The target was cytidine deaminase from Actinomycetes, with this sequence: MPDVDWNMLRGNATQAAAGAYVPYSRFAVGAAALVDDGRVVTGCNVENVSYGLTLCAECAVVCALHSTGGGRLLALACVDGHGSVLMPCGRCRQVLLEHGGSELLIDHPVRPRRLGDLLPDAFGLDDLPRERR

The starting design was a 94-residue minibinder: GEMEKVYRLARLFYNEDVENEEMKENYNDSIDDIEKDSKSLEEALFRVVILMQIFMSKGLMDKEQAEKILEELEKEGISAEKARKMMRRGFGIF

Predicted structure:
Amino acid sequence: MPDVDWNMLRGNATQAAAGAYVPYSRFAVGAAALVDDGRVVTGCNVENVSYGLTLCAECAVVCALHSTGGGRLLALACVDGHGSVLMPCGRCRQVLLEHGGSELLIDHPVRPRRLGDLLPDAFGLDDLPRERR
Amino acid sequence: GEMEKVYRLARLFYNEDVENEEMKENYNDSIDDIEKDSKSLEEALFRVVILMQIFMSKGLMDKEQAEKILEELEKEGISAEKARKMMRRGFGIF
Repeated sequence: MPDVDWNMLRGNATQAAAGAYVPYSRFAVGAAALVDDGRVVTGCNVENVSYGLTLCAECAVVCALHSTGGGRLLALACVDGHGSVLMPCGRCRQVLLEHGGSELLIDHPVRPRRLGDLLPDAFGLDDLPRERR
Repeated sequence: GEMEKVYRLARLFYNEDVENEEMKENYNDSIDDIEKDSKSLEEALFRVVILMQIFMSKGLMDKEQAEKILEELEKEGISAEKARKMMRRGFGIF
């Protein structure tokens, strides 16, 4: 199990939440993740008047991962605007699975969780043909 | 008025069923912010529903709690038709 500085990730996530665009709910969410090359990437939620088009903080982290060089996520913390730990929603868990795998560590109020334990039957890359068309 | 009923019922039925004091405070803070600058009943209801959807997506509110709030609004004469339409059509929330 990697030694993850969860306090650092929570702090970065809380700082990212301050940039959230949440004019409707007023409920800010921030996320921060450790990348396999040592980077920390962050994101915040961005609401849309059509809520189905709202962008979650975890998806913003995945965007930041690739726009700053790619790689794999090792650990992720998600918090509200007060720094309270949140779990990713089901859609975000599926997005995160593709970019960190089942071993990605997700922050939790009690103890970190493996993403794979949060998605026991999720569709993943192993469910596609090897040469993927 | 009607807007005050929206905020009162949204607070009441979330707070009664939730034991996590930190999340109750955070939910209520968001309701307070919505209350401060909403200009119409339609806007207030829309914004409260958006808050409810994010809470549902994070596992902080279940479908039964959300429906209870909408039912209580209807008992008070506030139509929840648009709210239910939003919830049926929302991504990843229900």

All structures and binding outcomes described here were predicted by computation, not measured.

## Design 1: D29Y/L51M/Q53R/F91Q

The first design made D29Y/L51M/Q53R/F91Q in the starting binder and ranked far worse. On the binder's helix 3, L51 had rested against target S25 and F27, and Q53 against target Y51. Binder F91 had met target G52, while D29 only grazed target H82. The variant could not be placed reliably on the target, so no single substitution could be blamed, and the starting design remained the parent sequence.

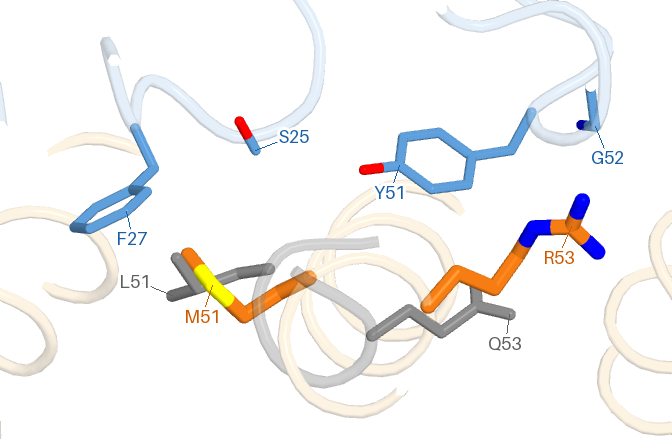
L51M and Q53R near target S25, F27, Y51 and G52, with old side chains in gray, new ones in orange and target residues in blue. Dashes in these pictures mark polar contacts in a single prediction; the text goes by what most predictions agree on, which may be fewer bonds.

## Design 2: E22Y/M23V/D33W/S57L

With E22Y/M23V/D33W/S57L, computed binding went down sharply. Three of the replaced residues sat on the binder's helix 2: E22 had hydrogen-bonded to target S84, M23 had leaned on target L86, and D33 had lain along target R26. Binder S57 had hardly reached target C89. Disturbing so much of helix 2 may have been the problem, but there was no trustworthy pose to check.

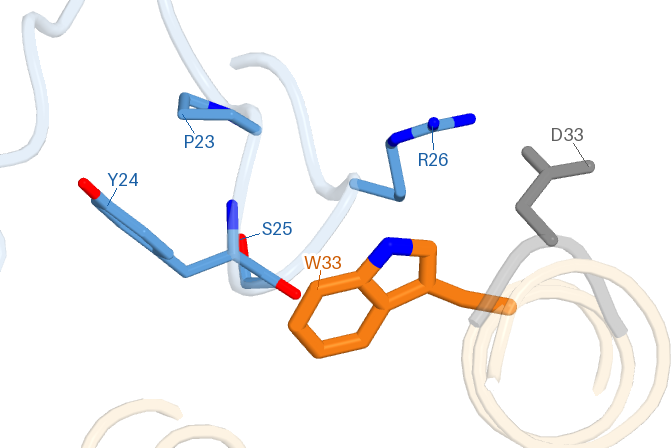
D33W beside target P23, Y24, S25 and R26, with the variant laid onto the earlier design's pose.

## Design 3: K58R

The single substitution K58R, on helix 3, ranked better. The lysine had formed a salt bridge with target E58. Arginine kept it, while also packing against target L86 and hydrogen-bonding to the backbone of target M87. Its broad guanidinium group can serve several partners at once, which probably explained the gain. Elsewhere, binder D29 settled against target H82, and Q53 eased away from target Y51. This design became the parent sequence.

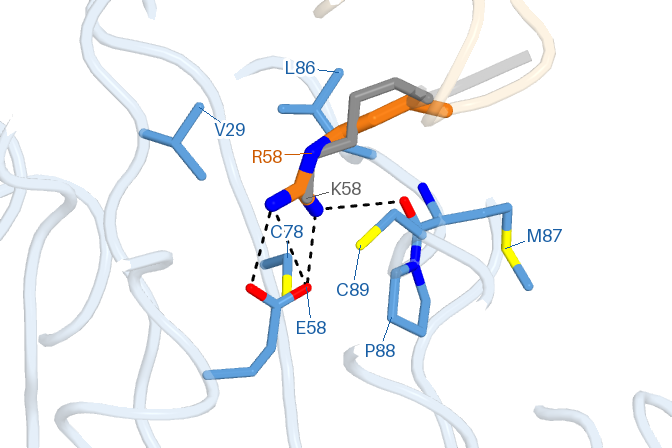
K58R among target residues including E58, L86 and M87.

## Design 4: D33Q

D33Q, on helix 2, left computed binding about the same. Aspartate and glutamine both lay against target R26, so exchanging the negative charge for a longer, neutral side chain brought no new interaction. The parent sequence kept D33.

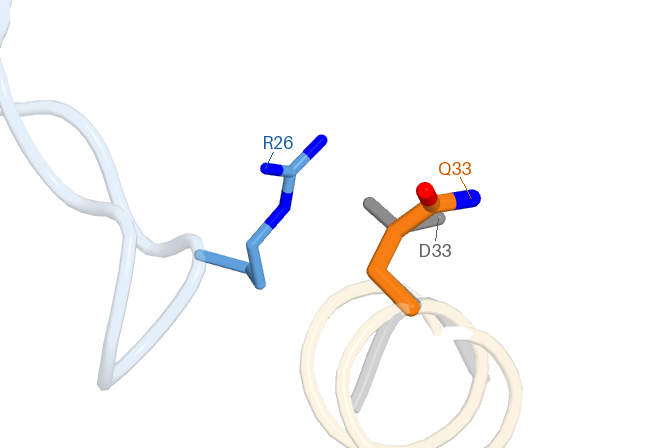
D33Q next to target R26.

## Design 5: M23Y/R47F/G90E

The M23Y/R47F/G90E design was expected to be a much weaker binder and was set aside. On helix 3, R47 had packed against target Y24 and hydrogen-bonded to the backbone of target P23; phenylalanine kept only the packing. Yet binder Y23 and E90 gained hydrogen bonds to the backbones of target V85 and G52, respectively, and F91 reached target Y51. The contacts alone did not explain so large a drop.

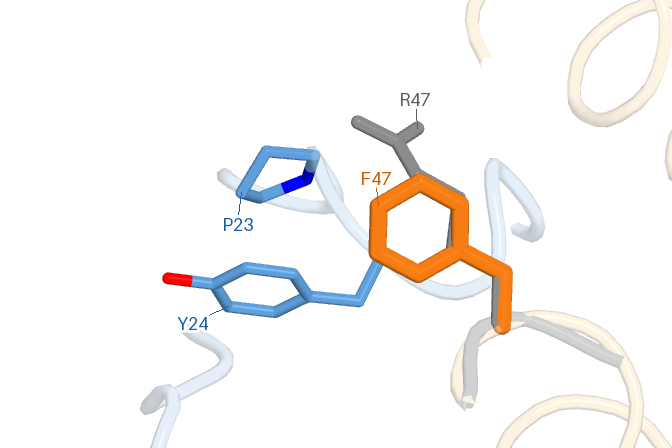
R47F beside target P23 and Y24.

## Design 6: L51S/R58S/G90F/G92Q

L51S/R58S/G90F/G92Q was computed to be highly unfavorable. No dependable pose emerged, but serine is probably too short to reproduce either L51's packing against target S25 and F27 or R58's links to target E58, L86 and M87. The two binder glycines had only skimmed target Y51, though replacing them could also have strained the backbone. The parent sequence stayed as it was.

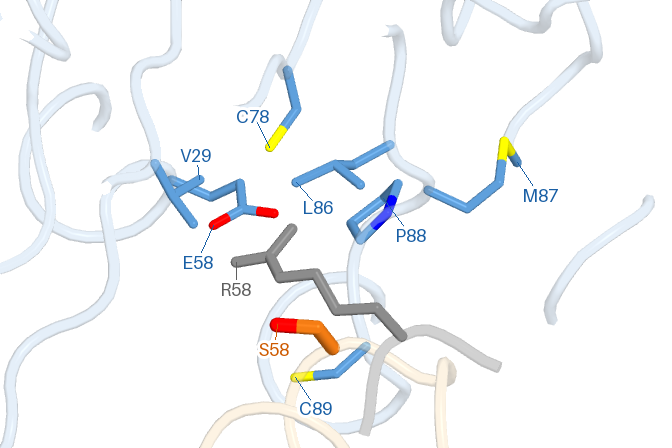
R58S with surrounding target residues, including E58, L86 and M87.

## Design 7: N26S/Q53M/I54M

Computed binding went up with N26S/Q53M/I54M. On helix 3, Q53 had made only glancing contact with target Y51, whereas M53 packed against it and formed a backbone hydrogen bond with it. Binder M54 kept isoleucine's contacts with target F27 and Y51. On helix 2, S26 retained the hydrogen bond to target D80 but gave up asparagine's contacts with target H82 and S84, and binder E22 also lost its bond to that serine.

Flexible methionines fit well against aromatic rings, which may have outweighed the losses, although no substitution was tested alone. All three entered the parent sequence.

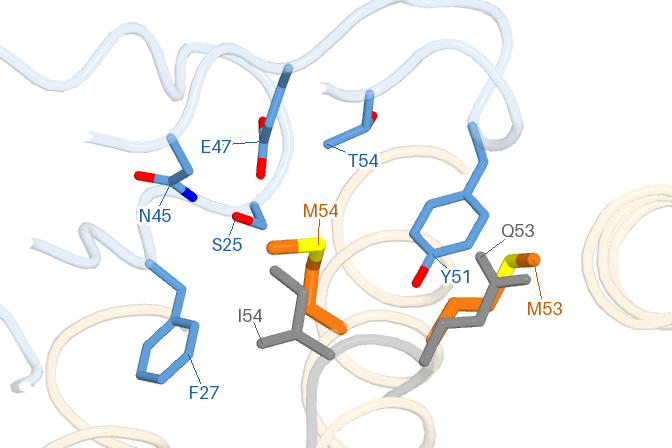
I54M and Q53M near target residues including F27 and Y51.

## Design 8: R47F

Tried by itself, R47F ranked worse than the new parent sequence. Both side chains packed against target Y24. Nearby, binder I34 lost its contact with target S25, while D37 gained packing against target R26. An aromatic ring apparently made a poor substitute for the long, flexible arginine, even beside a tyrosine, perhaps because it shifted how helix 2 sat. R47 stayed.

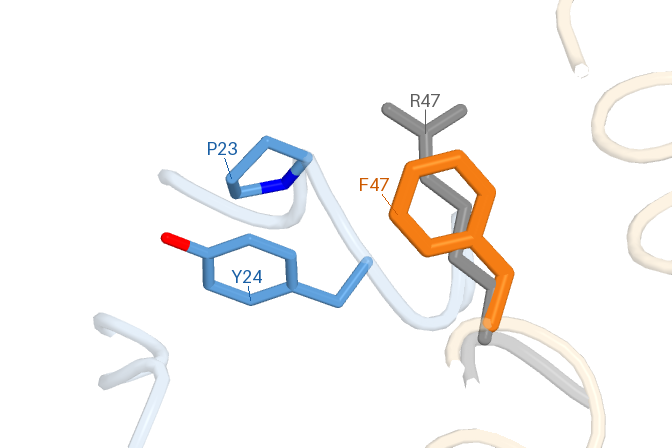
R47F with target P23 and Y24.

## Design 9: D29S

D29S, on helix 2, was computed to be roughly neutral and was not kept. Aspartate had hydrogen-bonded to target H82, which the shorter serine scarcely reached. That bond therefore seemed to contribute little, as often happens when water can satisfy the same polar groups.

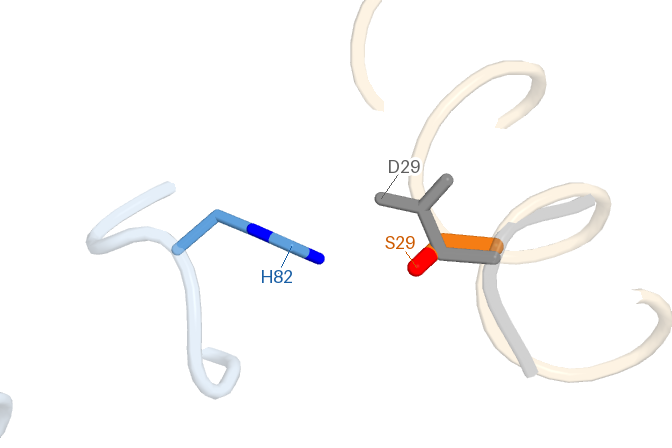
D29S next to target H82.

## Design 10: M23Y

On its own, M23Y ranked about level with the parent sequence. Tyrosine preserved methionine's packing against target L86 and added both packing against target V85 and a hydrogen bond to its backbone. These extra contacts brought no clear predicted benefit, so the substitution was not adopted here. The result also made M23Y a less likely cause of the drop in design 5.

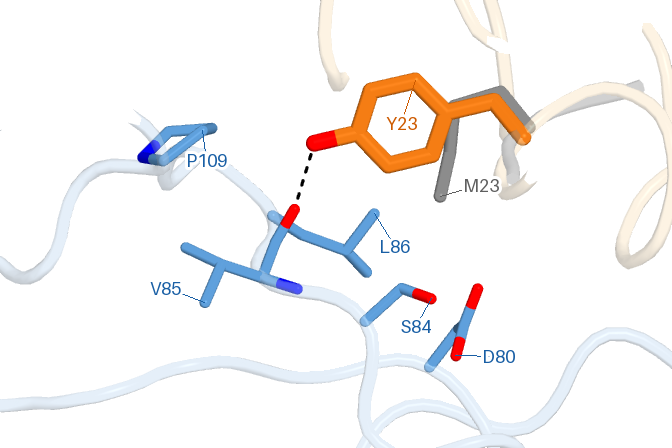
M23Y near target residues including S84, V85 and L86.

## Design 11: I34E

I34E, on helix 2, was expected to hurt binding badly. Isoleucine had nestled against target S25 and R26, and with glutamate there the binder had no reliable placement. A negative charge near an arginine can look attractive, but this position probably needed nonpolar packing, and partly burying a carboxylate is costly. The parent sequence kept I34.

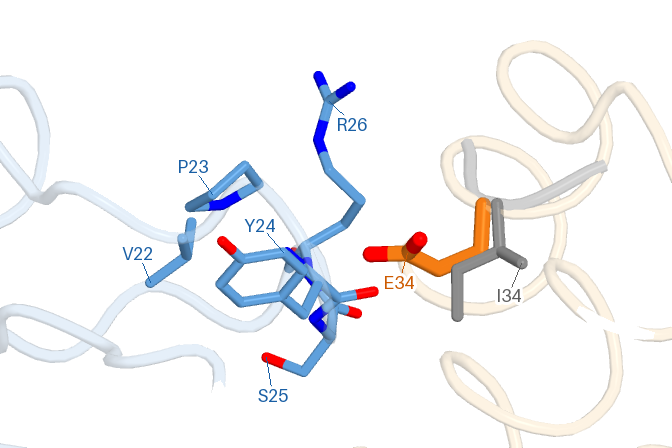
I34E near target Y24, S25 and R26, with the variant overlaid on the earlier design's pose.

## Design 12: L12K/M23Y/I50M/G90E

The L12K/M23Y/I50M/G90E design was expected to be a stronger binder and became the parent sequence. On helix 5, E90 packed against target Y51, which glycine had only brushed. On helix 3, M50 kept isoleucine's contacts with target Y24, S25 and Y51. Binder Y23 traded packing against target L86 for a hydrogen bond to the backbone of target V85, while position 12, on helix 1, had no lasting target contact before or after.

Since M23Y alone had been neutral, a closer fit around target Y51 was a plausible explanation, but the credit belonged to the group.

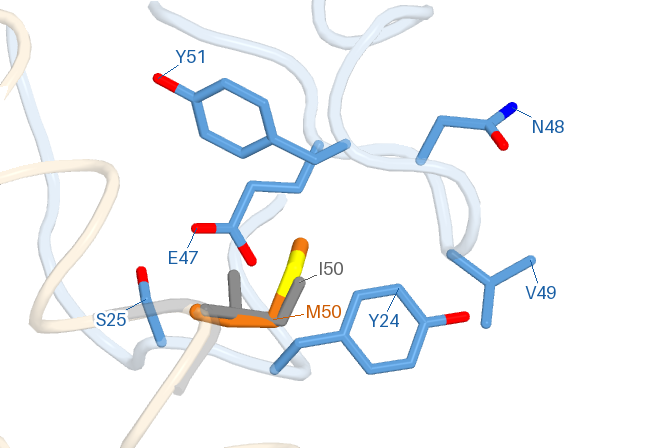
I50M among target residues including Y24, S25 and Y51.

## Design 13: D29S

Repeated in the new parent sequence, D29S left computed binding essentially unchanged. The hydrogen bond to target H82 disappeared again, while binder I34 gained packing against target R26 and binder R58 against target L86. The bond had now looked dispensable in two backgrounds, but serine offered no advantage and D29 stayed.

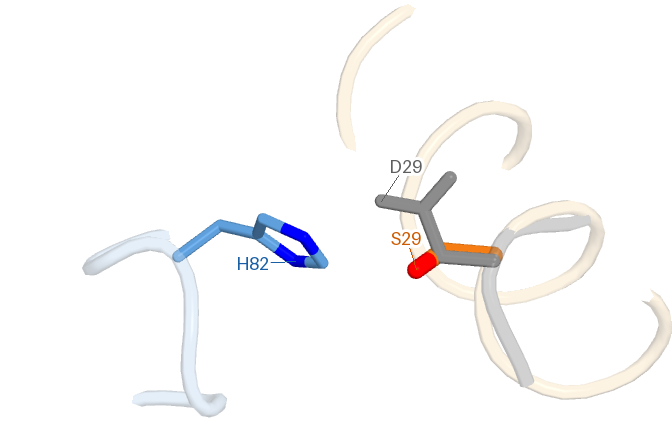
D29S beside target H82.

## Design 14: E2K/E22N/R47F

E2K/E22N/R47F was computed to be unfavorable and was dropped. Binder position 2 made no stable contact with the target. E22 had hydrogen-bonded to and packed against target S84, which asparagine hardly touched. F47 still met target Y24, and binder I34 again lost contact with target S25. The resemblance to design 8 suggested that R47F contributed, though the other substitutions could not be cleared.

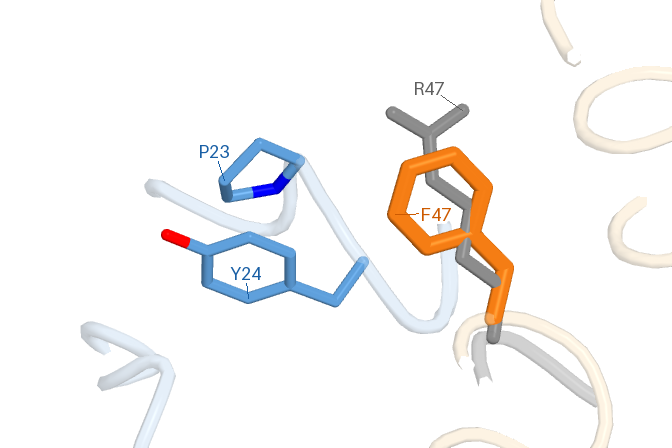
R47F alongside target P23 and Y24.

## Design 15: R47K/M54L/R58G

Three substitutions on helix 3, R47K/M54L/R58G, sent computed binding down steeply. K47 still lay against target Y24, but L54 held only target F27 and lost target Y51. Glycine at binder position 58 removed the salt bridge to target E58 and the hydrogen bond to the backbone of target M87. Binder Y23, S30 and M50 also lost contacts, suggesting a wider loosening of the interface. None of the three was kept.

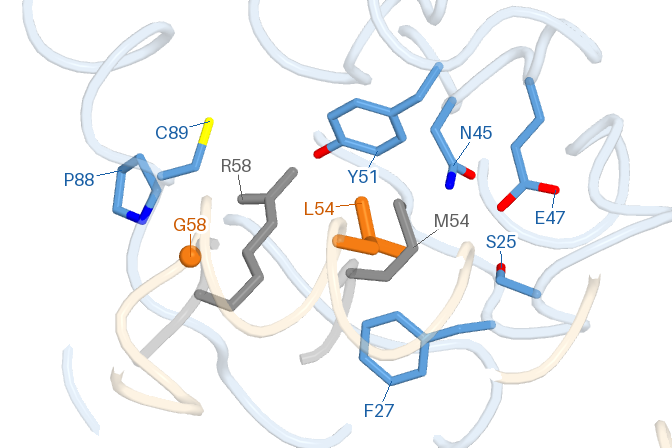
M54L and R58G near target residues including F27, Y51 and C89.

## Design 16: D33S/S57D/R58N/I93K

D33S/S57D/R58N/I93K ranked about the same as the parent sequence and did not replace it. Binder N58 lost arginine's bonds to target E58 and M87. However, D57 gained a hydrogen bond and packing with target Y51, and R47 bonded to the backbones of target P23 and Y24. Binder S33 replaced a salt bridge to target R26 with a hydrogen bond, and K93, in a loop, made no persistent contact. The gains may have offset the losses, so R58 was apparently replaceable in this setting.

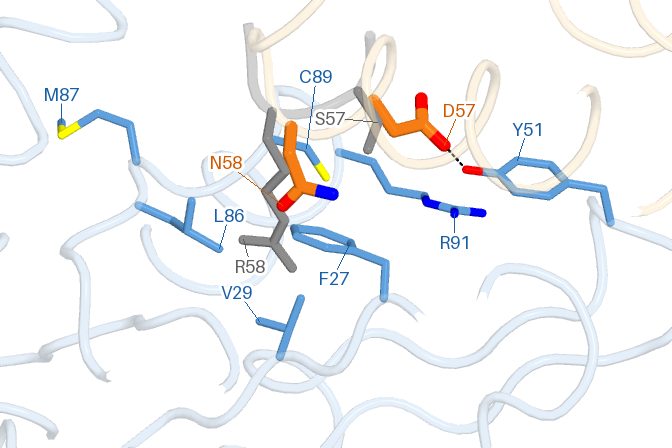
R58N and S57D near target residues including Y51, L86, M87 and C89.

## Design 17: R47W/L51T/S57Y/E90N

With R47W/L51T/S57Y/E90N, the design was expected to be a far weaker binder and was discarded. Binder R47 had packed against target Y24, L51 against target S25 and F27, and E90 against target Y51, which S57 had only grazed. Two bulky rings may have crowded the interface while threonine left a gap, but without a credible pose this remained a guess.

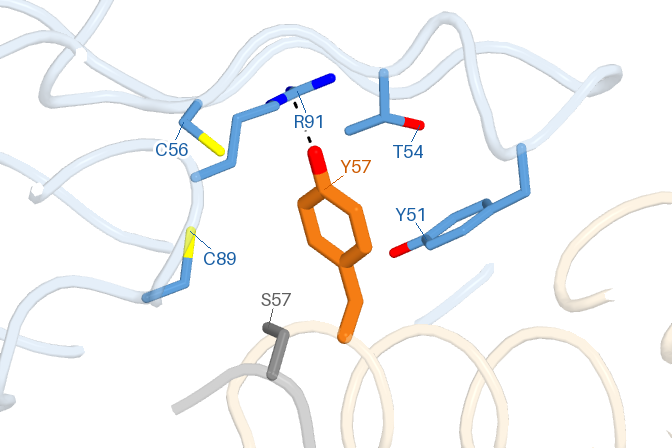
S57Y near target residues including Y51, C89 and R91.

## Design 18: S26P/S30Q/D37W/S57R

S26P/S30Q/D37W/S57R ranked far worse, leaving the parent sequence in place. Along helix 2, P26 lost the hydrogen bond to target D80, Q30 lost the one to the backbone of target R26, and W37 replaced a salt bridge to that arginine with simple packing. Binder R57 reached target Y51 but brought its positive charge close to target R91. Lost polar contacts, repulsion and a proline within a helix could all have contributed.

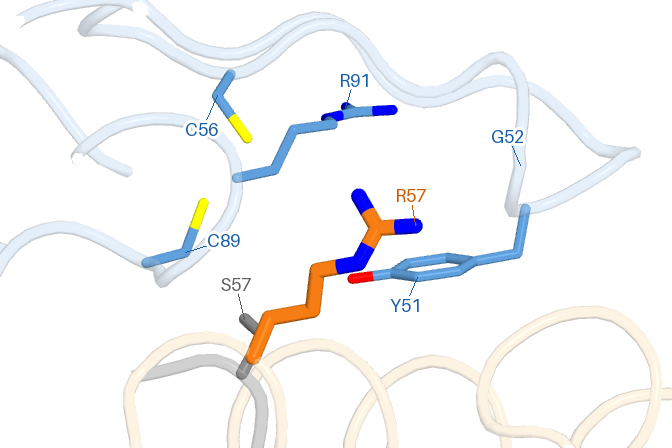
S57R beside target residues including Y51, C89 and R91.

## Design 19: L60D

L60D, in the loop after helix 3, was expected to hurt binding and was not kept. Leucine had lightly touched target F27 and L86, and aspartate brushed only the latter. Binder Y23 lost its bond to target V85 and S30 its packing against target R26, although I34 and R58 gained contacts. A charge at the edge of this nonpolar patch was probably unwelcome, even with so little direct contact.

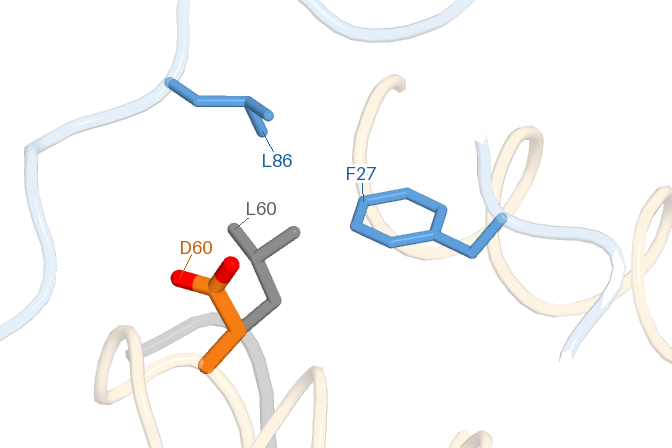
L60D near target F27 and L86.

## What the predictions favored

The best design overall was design 12, which ranked far better than the start and had a confidently predicted interface. It carried L12K/M23Y/N26S/I50M/Q53M/I54M/K58R/G90E, giving this sequence: GEMEKVYRLARKFYNEDVENEEYKESYNDSIDDIEKDSKSLEEALFRVVMLMMMFMSRGLMDKEQAEKILEELEKEGISAEKARKMMRREFGIF

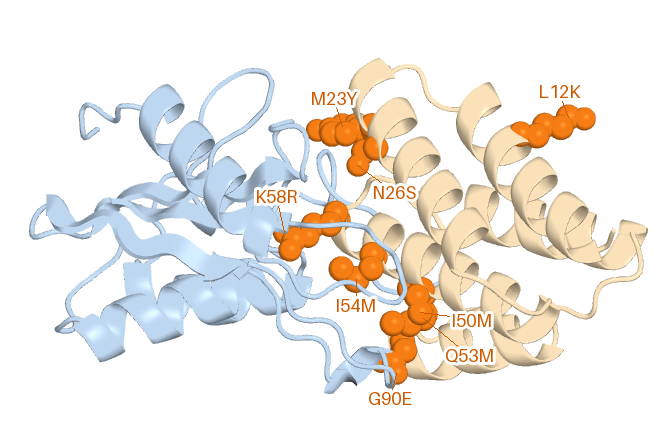
The whole final complex, with the target in pale blue, the binder in pale orange and side chains that differ from the start as orange spheres.

The predictions favored a largely nonpolar face on helix 3, with binder F46, M50, L51, M53, M54 and F55 covering target Y24, S25, F27 and Y51. From helix 5, E90 and F91 also closed around target Y51. Flexible methionines suited this aromatic surface, although they always arrived with other substitutions.

Arginines were favored on either side of that face. At binder position 47, arginine ranked better than phenylalanine against target Y24. At binder position 58, it engaged target E58 and the M87 backbone and gave the only improvement traced to a single substitution, though asparagine was tolerated in a combination that included S57D.

Helix 2 paired a nonpolar I34 with polar side chains: S30, D33 and D37 around target R26, and E22, Y23 and S26 hydrogen-bonding to target S84, V85 and D80, respectively. Some of these were forgiving, since M23Y, D29S and D33Q each changed little alone.

The clearest things to avoid, according to the predictions, were a negative charge at binder position 34 or 60 and phenylalanine at 47. Every design that replaced binder L51 also ranked far worse, as did those that changed three target-facing residues of helix 2 at once, but those warnings rested on combined substitutions.